Student: One loop leucine in the target meets several nanobody side chains at once. The target is an RNA-binding S4 domain-containing protein from Eubacteriales: MEKQEKEIIIKTEYIKLDSFLKLSNICSSGGEAKMRILDGEFKVDGEVCLQRGKKLRPGMKVNAEGAEYIIKAEENKP

The starting nanobody, numbered sequentially rather than by an antibody scheme, is: EVQLVESGGGLVQTGGSLRLSCTASGSILIFNLMGWYRQVPGTQYELVAGILRSGIKSYEDSVKGRFTISRDNAKNTLYLQMNSLKPEDTGMYYCAGFRRRRNLESWGQGTQVTVSS

Predicted complex (target, then binder):
Amino acid sequence: MEKQEKEIIIKTEYIKLDSFLKLSNICSSGGEAKMRILDGEFKVDGEVCLQRGKKLRPGMKVNAEGAEYIIKAEENKP
Amino acid sequence: EVQLVESGGGLVQTGGSLRLSCTASGSILIFNLMGWYRQVPGTQYELVAGILRSGIKSYEDSVKGRFTISRDNAKNTLYLQMNSLKPEDTGMYYCAGFRRRRNLESWGQGTQVTVSS
């Protein structure tokens, strides 16, 4: 069974974990994100992360719901 | 209603160690997550270290390798061993427990940690 791999493009230097969960539609609200993070449902770069405000920068990975999300920077004109 | 009481804070030199304790009035196994939060003056609370009911631990990056969270379920006590302390570790440290079943949070009153240079 293959894992899903997904990319999330951000325009800012970073996105916080709870904001990422809402942006990606994994969670529908900040309250849902808080509770699921504190339940240990998510990993950042392979480790369970309990910090709602964990800063996710390009190149970092989030594991959620059987999928792996890679944070990517918005491509700018060279 | 489970009450949490912290102890073990104090004044210590840079490079020193402290061990914080958090004693609960009842079983700590009711909490899905227990953790230590700290507040530096003028800032919000940050999770320093957490431990899930399963035993999985999580640490804030700046304390990894220096702090160790642990618990003694028989004594209903959560611990934070803080080694190699730095002035930036100064703050009020709070023990907290989170119960998913009742969507409740329990917090202690805090214990002050002050690290002098």

What surrounds that leucine?

Tutor: Every structure and effect on binding here is predicted by computation, not measured. Target Leu50 meets the binder's framework Leu47 and CDR2 residues Leu52 and Ser58. Nearby, a target helix presents Met35, Leu38 and Asp39.

Student: How does the first trial, G50N with L52A in the binder's CDR2, fare?

Tutor: It scores below the start. Binder Gly50 grazed target Leu50, while Leu52 lay against target Asp39 and Leu50. The variant has no reliable placement, so its contacts are unknown, but alanine may cover too little, or asparagine may crowd the site.

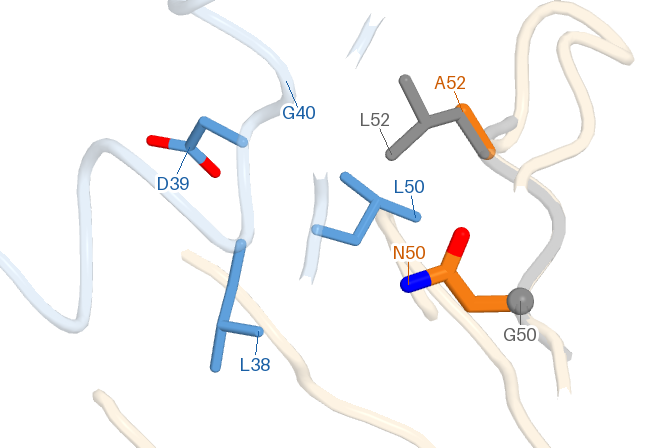
G50N and L52A overlaid on the earlier pose, with old side chains gray, new ones orange and target residues, including Asp39 and Leu50, blue. In every panel, a dashed line is a polar contact in that particular model; the discussion ignores those that don't recur across predictions.

Student: What about L33N in CDR1, with L52N?

Tutor: That also scores below the start. The binder's Leu33 rested on target Leu38, and its Leu52 on target Asp39 and Leu50. No convincing pose remains, perhaps because polar amides make poor partners for leucines.

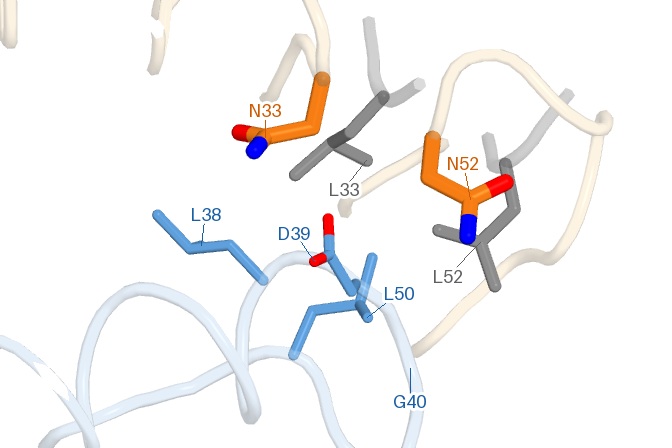
L33N and L52N with target Leu38, Asp39 and Leu50.

Student: And I56Y with S58W, both in CDR2?

Tutor: The pair scores below the start. Binder Ile56 touched target Val48, and Ser58 hydrogen-bonded to that valine's backbone. The docking becomes uncertain; aromatic rings may be too bulky here.

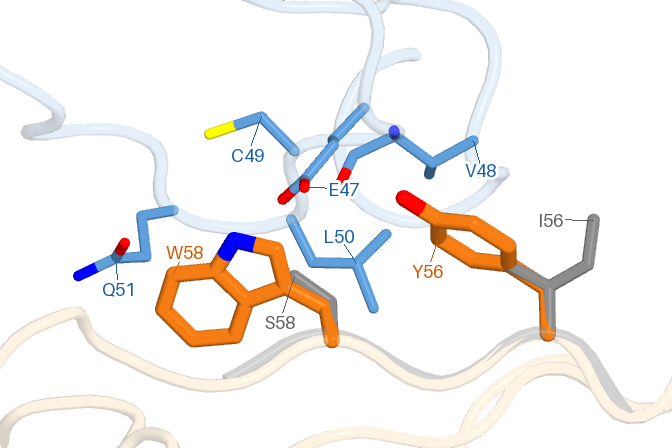
I56Y and S58W on the earlier pose, beside target Val48 and Leu50.

Student: Suppose S58P comes with R100D in CDR3?

Tutor: The start scores above it. Proline lacks the serine's hydroxyl, and aspartate puts a negative charge where binder Arg100 formed a salt bridge with target Asp39. Either could explain why no clear pose emerges.

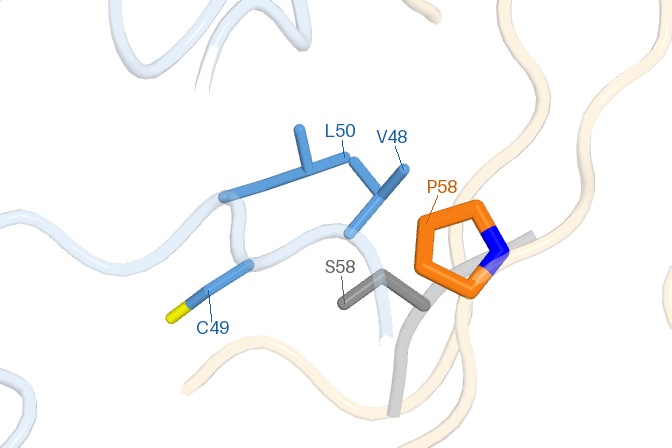
S58P with target Val48, Cys49 and Leu50.

Student: What do S58L and R100Y do at those positions?

Tutor: They score below the start too. Leucine cannot make the serine's side-chain hydrogen bond, nor tyrosine the arginine's salt bridge. The placement is unresolved, and extra hydrophobic surface apparently does not compensate.

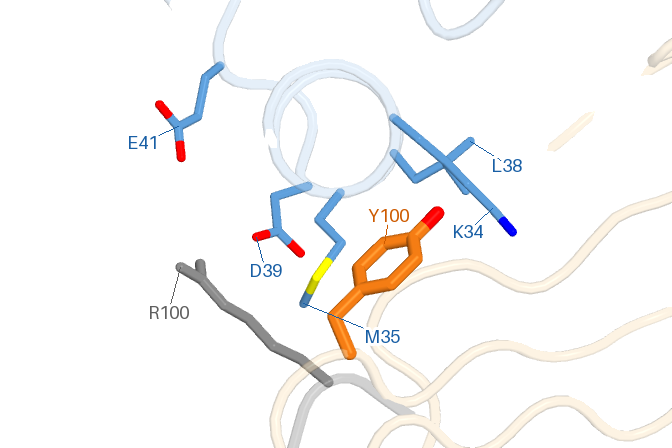
R100Y overlaid on the earlier pose, near target Met35 and Asp39.

Student: How about Y59L in CDR2 and F98L in CDR3?

Tutor: This scores above the start and becomes the running best. Binder position 59 still brushes target Gln51, and Leu98 meets target Leu38 as phenylalanine did. Binder Ser58 gains hydrogen bonds to the target's Gln51 and Leu50 backbone, while Arg100 loses its packing against target Asp39. Smaller side chains may let the binder settle differently, though neither change is isolated.

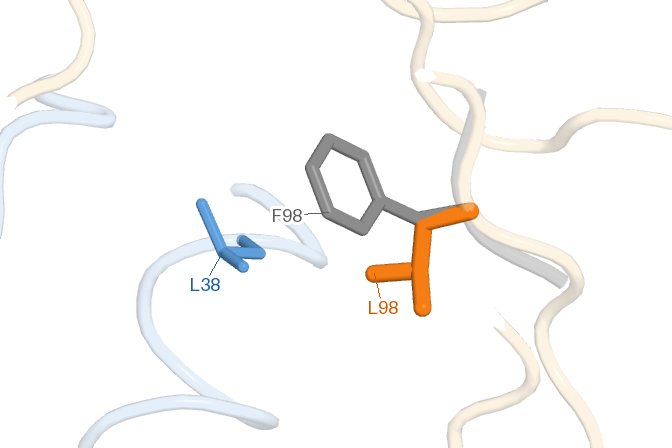
F98L beside target Leu38.

Student: With both carried forward, what follows from L33H and S58V?

Tutor: A score far below the running best. Valine lacks the hydroxyl of binder Ser58, which bonded to target Val48, Leu50 and Gln51, and histidine brings polarity beside target Leu38. Either may be why the binder cannot be placed reliably.

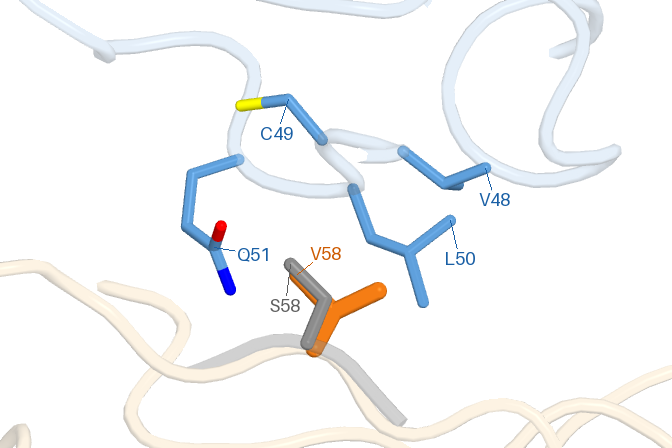
S58V on the earlier pose, with target Val48, Leu50 and Gln51.

Student: And L52F, S58R and L98Y together?

Tutor: They score far below the running best. The binder's Leu52 and Ser58 sat against target Leu50, and its Leu98 against target Leu38. All three grow, so crowding could account for the uncertain pose.

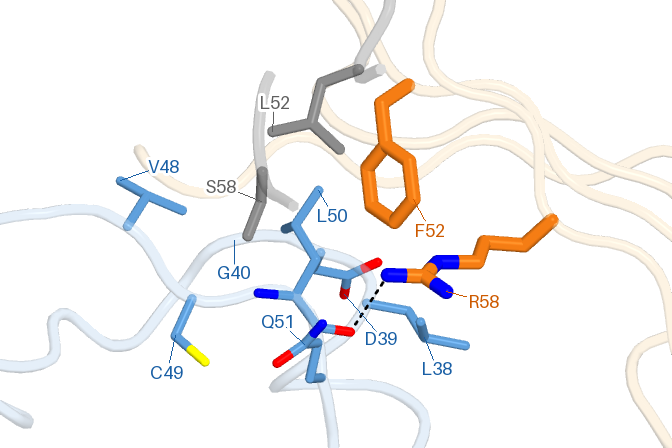
L52F and S58R near target Asp39, Val48 and Leu50.

Student: What if S58V accompanies L59Y?

Tutor: The running best scores far above that pair. No dependable complex is predicted. Binder position 59 only skimmed target Gln51, and the start accommodated tyrosine there, so suspicion falls on losing the serine's hydrogen bonds, without proof.

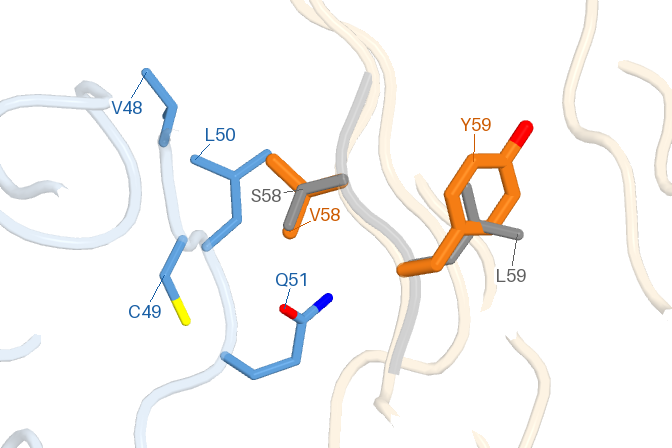
S58V and L59Y superimposed on the earlier pose, by target Leu50 and Gln51.

Student: Where does L33M with K57P in CDR2 land?

Tutor: It scores above the running best, and both changes are kept. Binder Met33 retains the contact with target Leu38, plausibly because it is still hydrophobic. Neither lysine nor proline at 57 has a lasting target contact. Proline might stiffen the loop, but the contacts do not explain the gain.

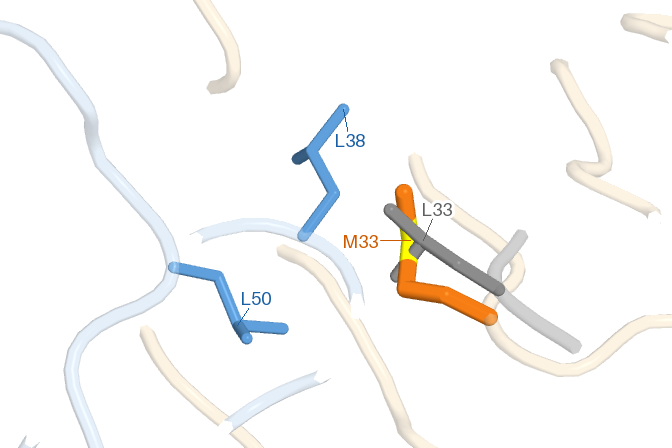
L33M with target Leu38 and Leu50.

Student: How do S58W and the CDR3 change E105D do?

Tutor: Their score is far below the new running best. Binder Glu105, initially salt-bridged to target Lys34, hardly reached it by this stage, whereas Ser58 bonded closely to the target loop. Tryptophan seems the likelier reason the pose becomes unclear.

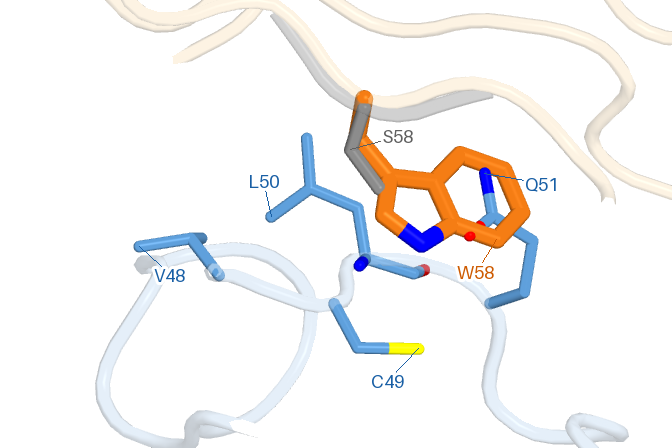
S58W laid over the earlier pose, with target Val48, Leu50 and Gln51.

Student: What about L59R and L98E?

Tutor: That trial scores far below the running best. Binder Leu59 was marginal to target Gln51, but Leu98 nestled against target Met35 and Leu38. A charge on that hydrophobic patch is probably costly, though there is no trustworthy pose to inspect.

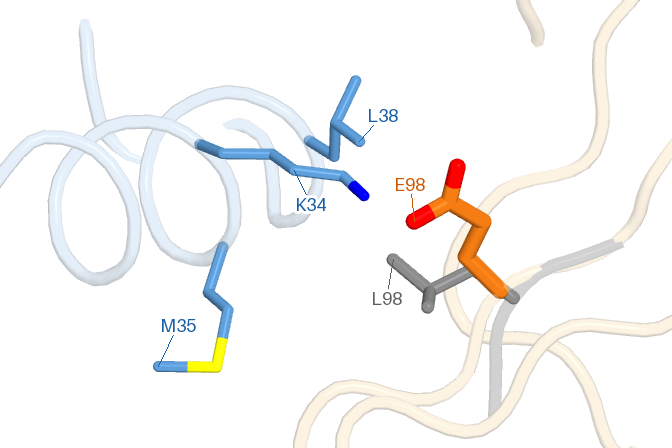
L98E with target Lys34, Met35 and Leu38.

Student: And G50A, I51A and S58N, all in CDR2?

Tutor: These score far below the running best as well. Binder Gly50 and Ile51 only grazed target Leu50. Asparagine can hydrogen-bond, but may be too long to replace serine against the loop. With three changes and no settled placement, the cause stays open.

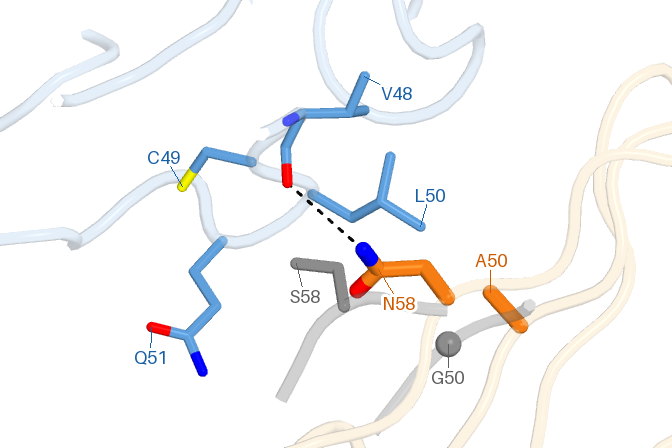
G50A and S58N near target Val48, Leu50 and Gln51.

Student: What comes of L52D, I56F and L98W?

Tutor: The running best scores far above this variant. The replaced residues lay against target Gly40 and Leu50, Val48, and Met35 and Leu38, respectively. Added charge or bulky rings could spoil that largely nonpolar fit, and the new docking is uncertain.

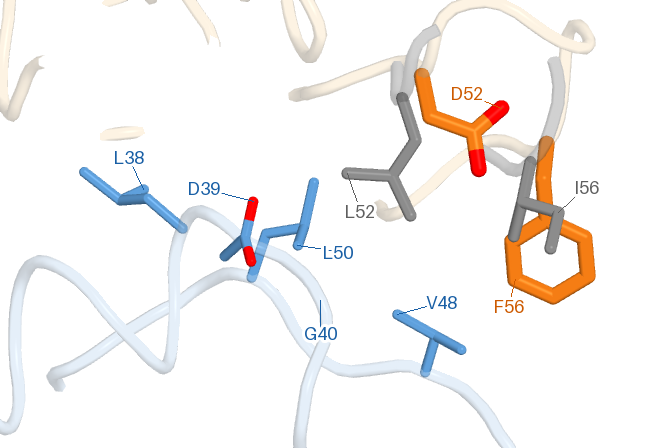
L52D and I56F on the earlier pose, with target Gly40, Val48 and Leu50.

Student: How does I51L fare with R99D and R102L in CDR3?

Tutor: It scores above the running best, so all three carry forward. Binder Leu51 skims target Leu50 as isoleucine did, and positions 99 and 102 have no consistent target contact before or after. Loop shape or reduced positive charge might matter; the contacts offer no explanation.

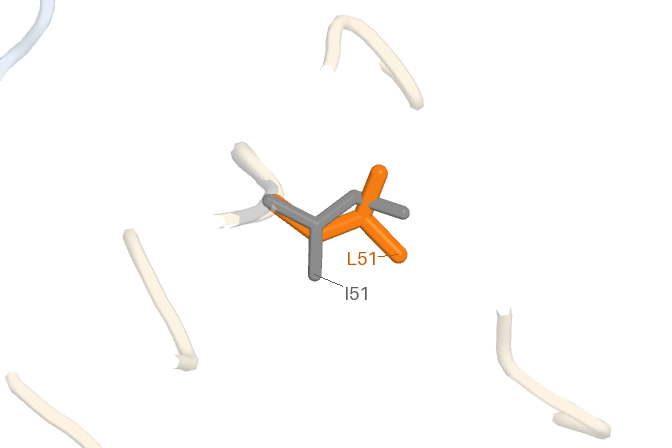
I51L, with no target residue close enough to draw.

Student: And M33Q, G50P and P57V?

Tutor: Together they score far below the running best. Binder Met33 covered target Leu38 and Leu50, while Gly50 and Pro57 lightly touched target Leu50 and Val48, respectively. No firm pose results; glutamine may be too polar, or moving the proline may distort CDR2.

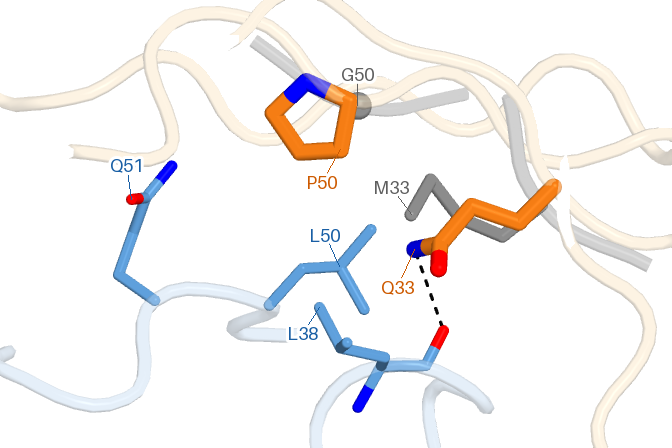
M33Q and G50P with target Leu38, Leu50 and Gln51.

Student: Which design is best overall?

Tutor: The one carrying L33M, I51L, K57P, Y59L, F98L, R99D and R102L. It scores far above the start, with moderate confidence in its predicted interface: EVQLVESGGGLVQTGGSLRLSCTASGSILIFNMMGWYRQVPGTQYELVAGLLRSGIPSLEDSVKGRFTISRDNAKNTLYLQMNSLKPEDTGMYYCAGLDRRLNLESWGQGTQVTVSS

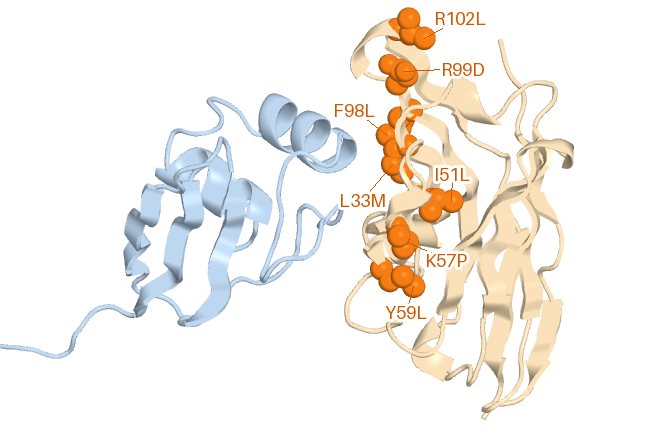
The final complex, with the target pale blue, the binder pale orange and side chains that differ from the start as orange spheres.

Student: So what does this target want from a binder?

Tutor: The predictions favor a small serine at binder position 58, hydrogen-bonding to target Gln51 and the backbones of Val48 and Leu50. Every variant replacing it scores below its parent, though always with other changes present.

Around it they favor nonaromatic, hydrophobic side chains: binder Met33, Leu47 and Leu52 on target Leu50, Ile56 on target Val48, and Met33 and Leu98 on target Leu38. Polar partners complete the modelled interface: binder Arg100 with target Asp39 and Glu41, Asn32 with target Asp39, Asp61 with target Lys54, and Lys64 with target Glu47. No trial varies those last three binder positions.

As far as combined changes allow a judgment, the predictions favor keeping Gly50, Ser58 and Arg100 in the binder, and avoiding polar or charged side chains at 33, 52 and 98 and aromatic bulk at 52, 56 and 98.